Designing a nanobody against an archaeal cupin

The nanobody covered a patch of an archaeal cupin made up of a strand and turn near the N-terminus, a histidine-containing loop, and a short helix near the C-terminus. All structures and binding effects here were computed, not measured.

Target sequence: MIIKQENKPAKNAFGVEFKTLATGENIMCTIMRYKKGVKVPRHNHPAEQVGYMIKGKLKLLVNDNEIGVAEQGDSYAINGNDFHSIEALEDSECIDTFSPPREEYMDK

Starting nanobody: QVQLVESGGGLVQAGGSLRLSCAASGSTSNILVRGWYRQAPGKQRELVAAIFSDGIIIYADSVKGRFTLSRDNAKNTVYLQMNSLKPEDTAVYYCNVEGTGDYWGQGTQVTVSS

Predicted complex (target, then binder):
């Protein structure tokens, strides 16, 4: 089934606006939008997270190590349960995928 | 719309305890994250503690072991138990609720004297 982004509700967590897009049995796709200066605090979750930068700049720390700044066209991987934090250095947009799907991000 | 009512702040001596509460009313069915932020004079607002709808709780490192976040889903209320308070905990504490919207309480002052 093709998921139309305009038909999905916007949600917010830690100042990040996002939409849950296609969700299969084992993988969930989301689109994340950050305004410059938004900080996602240090946290973890069981789901492995793999992301792809559509635009902007996100600074990432994984297990308290700054792994760099992801820019347009870059990708990143965060293993399940690894602690991570994110800071938007400019307005940014990315695709984040989660395996397994995050239940708290499913549309109700 | 969601309305937030904060209570429980005040003046306390170092080593003391306070319990903050935040009751949510209105359109509360789509809440994803509830929590507390704080802002000290001259500093940026920082996360203190938050709870996801699935029950996962995160704490700032500076408060772990001293602060406990809990919730009462029947009352749409979260509580922040603050023990072993230090002068550096002095700040305005803001309740925050996120989901289909992003809502903030008016702030409650916590002052910890030495």
């Amino acid at each position: 089934m093709i998921i139309k982004q305009e038909n999905k509700p916007a949600k917010n967590a830690f100042g990040v606006e996002f939409k849950t897009l296609a969700t299969g049995e084992n993988i969930m796709c989301t689109i994340m939008r950050y305004k410059k200066g938004v900080k996602v605090p240090r946290h973890n979750h069981p789901a492995e997270q793999v992301g792809y930068m559509i635009k902007g700049k996100l600074k990432l720390l994984v297990n308290d190590n700054e792994i760099g700044v992801a820019e347009q066209g870059d990708s990143y991987a965060i293993n399940g349960n690894d602690f991570h934090s994110i800071e938007a250095l400019e307005d940014s947009e990315c695709i984040d995928t989660f395996s397994p799907p995050r239940e708290e991000y499913m549309d109700k | 719309q969601v309305q937030l009512v904060e209570s429980g702040g005040g003046l306390v001596q170092a080593g003391g305890s306070l319990r903050l509460s935040c009751a949510a009313s209105g359109s509360t069915s789509n809440i994803l994250v509830r929590g507390w932020y704080r802002q000290a004079p001259g500093k940026q607002r920082e996360l203190v503690a938050a709870i996801f709808s699935d029950g996962i709780i995160i704490y700032a490192d500076s408060v772990k072991g001293r602060f406990t976040l809990s919730r009462d889903n029947a009352k749409n209320t979260v509580y922040l138990q603050m023990n072993s308070l230090k002068p550096e905990d002095t700040a305005v504490y803001y309740c925050n609720v996120e989901g289909t919207g992003d809502y903030w309480g008016q702030g409650t002052q916590v002052t910890v004297s030495s």

Numbering is sequential along each chain and follows no antibody scheme. Every mutation was in the binder and was made on the running best, initially the starting design.

The first variant, p.Ile58Asn, replaced a CDR2 side chain that rested against target Phe14 and His43. Predicted affinity was far lower. No reliable binding pose emerged, possibly because a nonpolar contact with Phe14 had been removed.

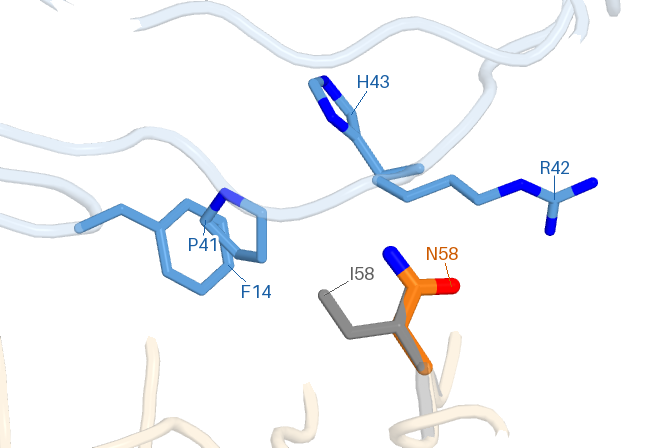
p.Ile58Asn overlaid on the earlier pose near target Phe14 and His43, with the old side chain gray, the new one orange and target residues blue. The close-ups each come from a single predicted structure, whose polar contacts are dashed; some don't hold up in repeat predictions, and the text doesn't count them.

In CDR1, p.Leu32Ile/p.Val33Leu changed a leucine touching target Phe18, Glu104 and Tyr105 and a valine touching Ala13 and Phe14. Predicted affinity was higher, making this the running best. Ile32 kept those partners and added target Lys11, while Leu33 touched only Phe14 and binder Ala50 lost its Phe14 contact. The reshaped hydrophobic pair may have fitted better, though neither mutation was tested alone.

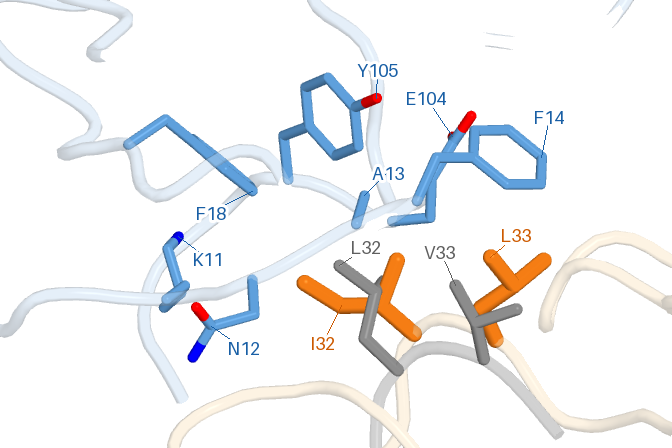
p.Leu32Ile/p.Val33Leu beside target Lys11, Phe14, Phe18 and Tyr105.

Next, p.Thr100Tyr enlarged a CDR3 residue that only grazed target Ala10, Lys11 and Asn12. The variant had higher predicted affinity and was carried forward. Tyr100 lay against target Pro9 and Lys11, probably because its ring could reach nonpolar surface that threonine could not.

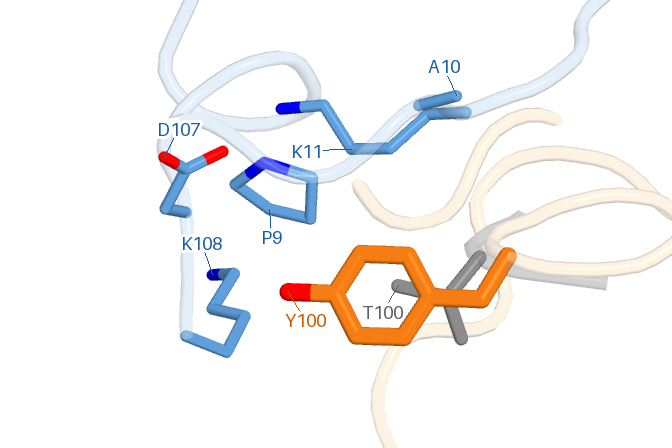
p.Thr100Tyr with target Pro9, Ala10 and Lys11.

The variant p.Glu98Gln/p.Gly99Glu also altered CDR3. Glu98 had lain along target Asn12, Ala13 and Phe14, hydrogen bonding to the backbone of Phe14 and Gly15, while the Gly99 backbone bonded to Asn12. Predicted affinity came out far lower. Gln98 bonded to the backbone of Ala13 and Phe14 instead, and Glu99 kept only the backbone-to-backbone bond with Asn12, suggesting a poorer match to the turn.

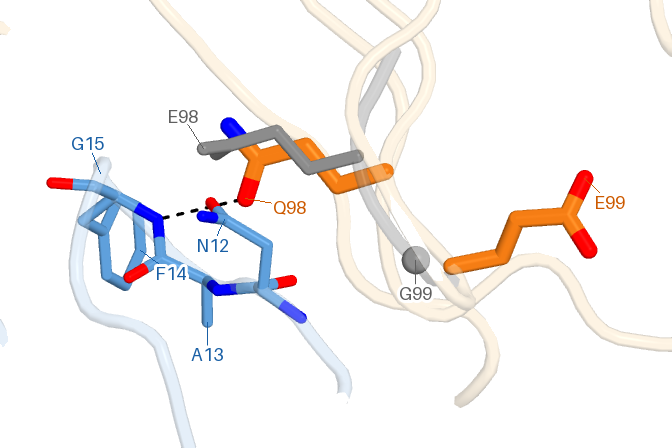
p.Glu98Gln/p.Gly99Glu along target Asn12 to Gly15.

With p.Leu33Ile/p.Glu98Ile, the same glutamate was replaced together with Leu33, which by then touched target Ala13 and Phe14. The result was much lower predicted affinity, with no dependable pose. An isoleucine side chain cannot hydrogen bond to the turn, a plausible cause, although branching at position 33 may also have mattered.

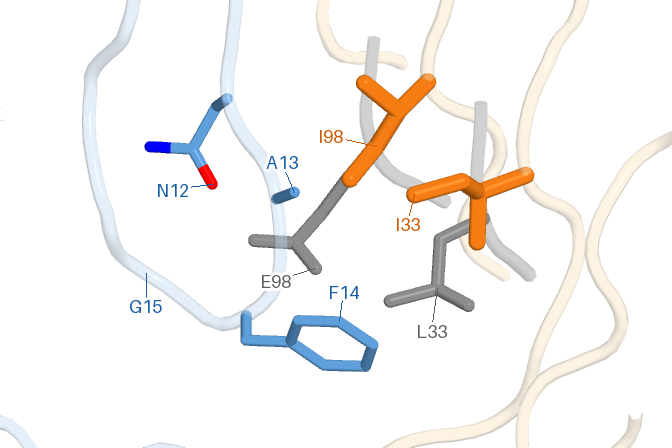
p.Leu33Ile/p.Glu98Ile near target Ala13, Phe14 and Gly15.

Then p.Ile58Asn was tried on the updated running best, where Ile58 still met target Phe14 and His43. Predicted affinity was again far lower and the pose uncertain. The gains in CDR1 and CDR3 apparently could not compensate.

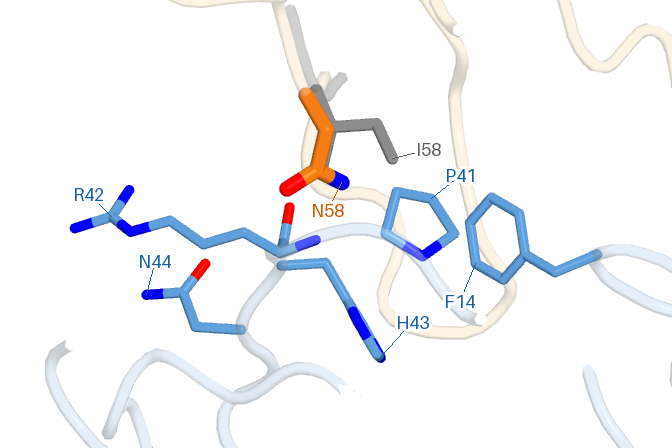
p.Ile58Asn superimposed on the earlier pose beside target Phe14, His43 and Asn44.

In CDR2, p.Asp54Ser removed a negative charge close to target Glu104. This gave higher predicted affinity and a new running best. Ser54 sat against Glu104, and the likely benefit was relief of repulsion between two carboxylates.

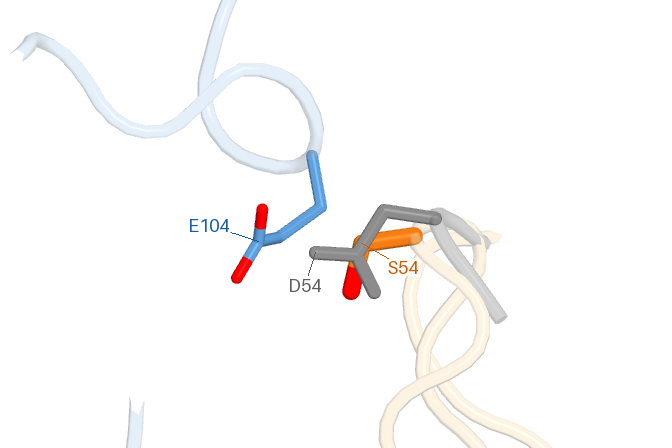
p.Asp54Ser next to target Glu104.

The pair p.Ser29Asn/p.Ile32Leu changed a serine that brushed target Lys108 and an isoleucine then contacting Lys11, Phe18 and Tyr105. Predicted affinity was lower. Asn29 remained peripheral, Leu32 traded Lys11 for Glu104, and binder Ile56 lost contact with target His45. This hinted that isoleucine suited position 32 better, without excluding an effect of Asn29.

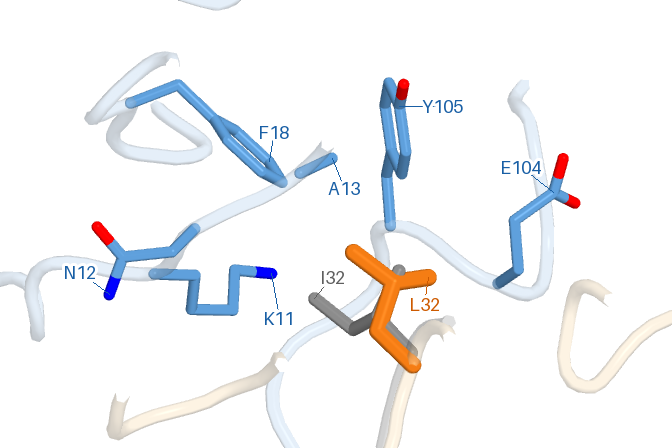
p.Ile32Leu among target Lys11, Phe18, Glu104 and Tyr105.

In p.Ser53Glu/p.Glu98Asn, the serine had scarcely reached target Glu104, while the glutamate had bonded to Phe14 and Gly15. The variant showed lower predicted affinity. Glu53 found no stable partner, and the shorter Asn98 bonded to Phe14 but not Gly15. Binder Leu33 also lost target Ala13, Ile56 lost His45, and Gly99 lost a bond to Asn12. A looser hold on the turn or new negative charge near Glu104 could have been responsible.

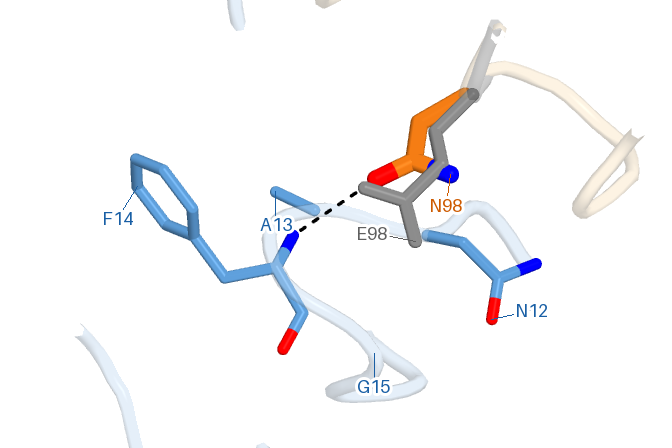
p.Glu98Asn beside target Asn12 to Gly15.

The mutation p.Ile58Asn was then made with Ser54 present, again replacing the side chain against target Phe14 and His43. Far lower predicted affinity followed, without a convincing pose. Removing the nearby charge repulsion was apparently not enough to accommodate asparagine.

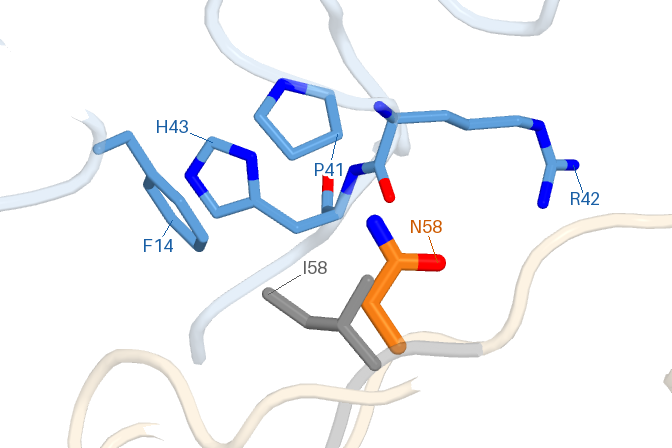
p.Ile58Asn placed on the earlier pose near target Phe14, Pro41 and His43.

The variant p.Ile32Arg/p.Phe52Trp changed the isoleucine against target Lys11, Phe18 and Tyr105 and the CDR2 ring against Phe14. Predicted affinity was much lower, and the binder could not be placed reliably. Arginine may have been unwelcome beside a lysine and aromatic rings, or tryptophan may have crowded Phe14.

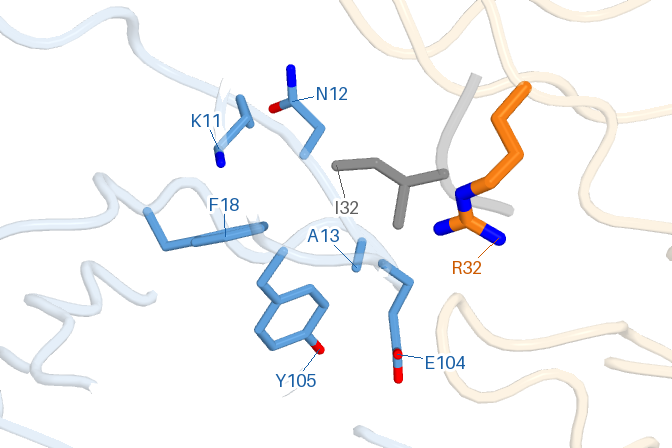
p.Ile32Arg overlaid on the earlier pose among target Lys11, Phe18 and Tyr105.

Next, p.Arg34Met/p.Ile58Asn replaced a CDR1 arginine with no lasting target contact and the isoleucine touching target Phe14 and His43. Predicted affinity was higher, and both mutations were kept. Asn58 rested on His43 and hydrogen bonded to the backbone of target Asn44. Binder Gln44 gained a hydrogen bond to target Lys39, Ser54 gained one to Glu104, and Ile56 reached Pro46.

Asn58 alone had been strongly unfavorable on this same background, so its effect depended on position 34. Met34 had no stable target contact either, so the contacts did not explain the rescue. It may have changed packing within the nanobody, but it was never tested alone.

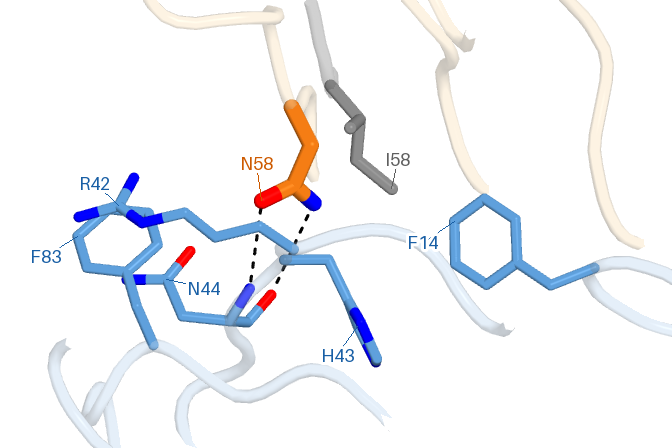
p.Ile58Asn with target Phe14, His43 and Asn44.

In CDR3, p.Gly101Gln added a side chain where glycine had grazed target Asn12. Predicted affinity ended up lower. Gln101 made no firmer contact, and binder Asp102 lost its contact with Asn12, perhaps because the loop relied on glycine's flexibility.

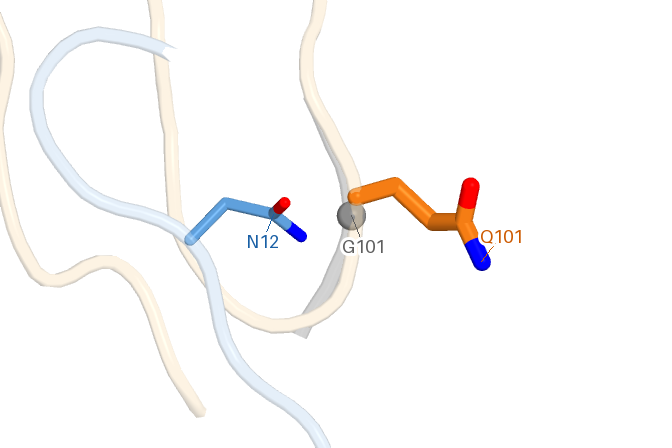
p.Gly101Gln near target Asn12.

The pair p.Glu98Gln/p.Gly99Trp replaced the residues hydrogen bonded to target Asn12, Phe14 and Gly15. It gave far lower predicted affinity and no trustworthy pose. Either loss of the carboxylate or the bulky ring could have disturbed the fit along the turn.

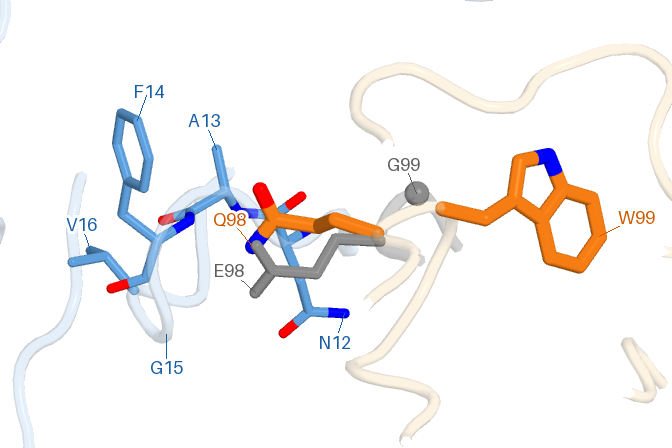
p.Glu98Gln/p.Gly99Trp superimposed on the earlier pose along target Asn12 to Val16.

With p.Ile56Phe/p.Gly99Tyr, rings replaced an isoleucine against target His45 and Pro46 and the glycine bonded to Asn12. Predicted affinity was far lower, and the pose was unresolved. Crowding was plausible at either site. Every replacement of Gly99 fared poorly, but each came with another mutation.

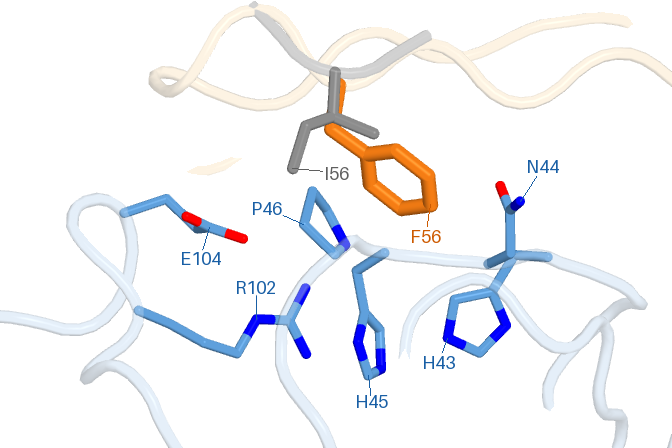
p.Ile56Phe placed on the earlier pose beside target His45 and Pro46.

On its own, p.Glu98Gln swapped the carboxylate bonded to the backbone of target Phe14 and Gly15 for a similarly sized amide. Predicted affinity was far lower, with no reliable pose, and here the effect belonged to position 98 alone. Both carboxylate oxygens can accept hydrogen bonds from backbone NH groups, whereas glutamine replaces one with a donor, which probably suited this turn less well.

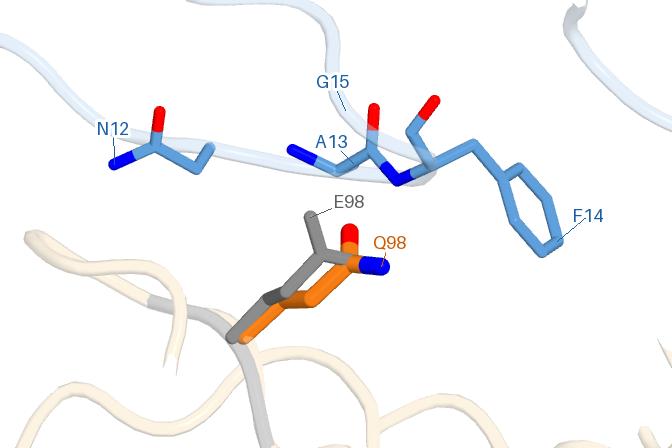
p.Glu98Gln overlaid on the earlier pose near target Phe14 and Gly15.

The best design overall carried p.Leu32Ile/p.Val33Leu/p.Arg34Met/p.Asp54Ser/p.Ile58Asn/p.Thr100Tyr. Its predicted affinity was far higher than that of the start, and its interface was modelled with confidence.

Final nanobody: QVQLVESGGGLVQAGGSLRLSCAASGSTSNIILMGWYRQAPGKQRELVAAIFSSGIINYADSVKGRFTLSRDNAKNTVYLQMNSLKPEDTAVYYCNVEGYGDYWGQGTQVTVSS

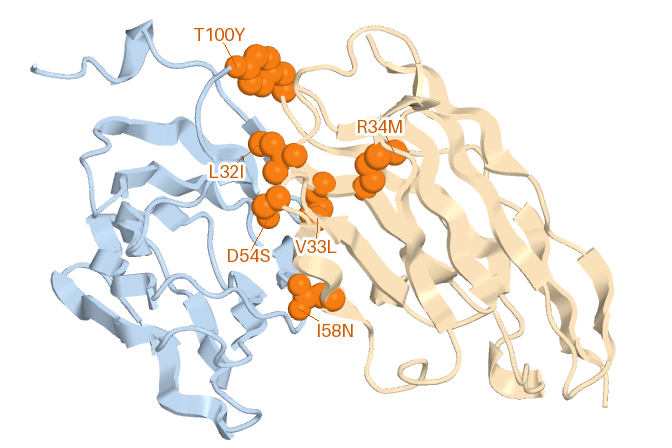
The final complex, with the target pale blue, the binder pale orange and side chains that differ from the start as orange spheres.

For this target, the predictions favored a glutamate at binder position 98 to hold the backbone of target Phe14 and Gly15, with binder Leu33, Leu47 and Phe52 supplying hydrophobic surface around Phe14. They also favored Ile32 against target Phe18 and Tyr105, Ile56 against His45 and Pro46, aromatic Tyr100 against Pro9 and Lys11, and small, neutral Ser54 beside Glu104. In the framework, binder Gln44 hydrogen bonded to target Lys39 and Asp61 formed a salt bridge with Arg42. The predictions argued against replacing Glu98 or Gly101, putting negative charge near target Glu104, and using Asn58 without Met34. Less certainly, since these came in paired mutations, they disfavored any side chain at 99, arginine at 32 and bulkier residues at 52 or 56.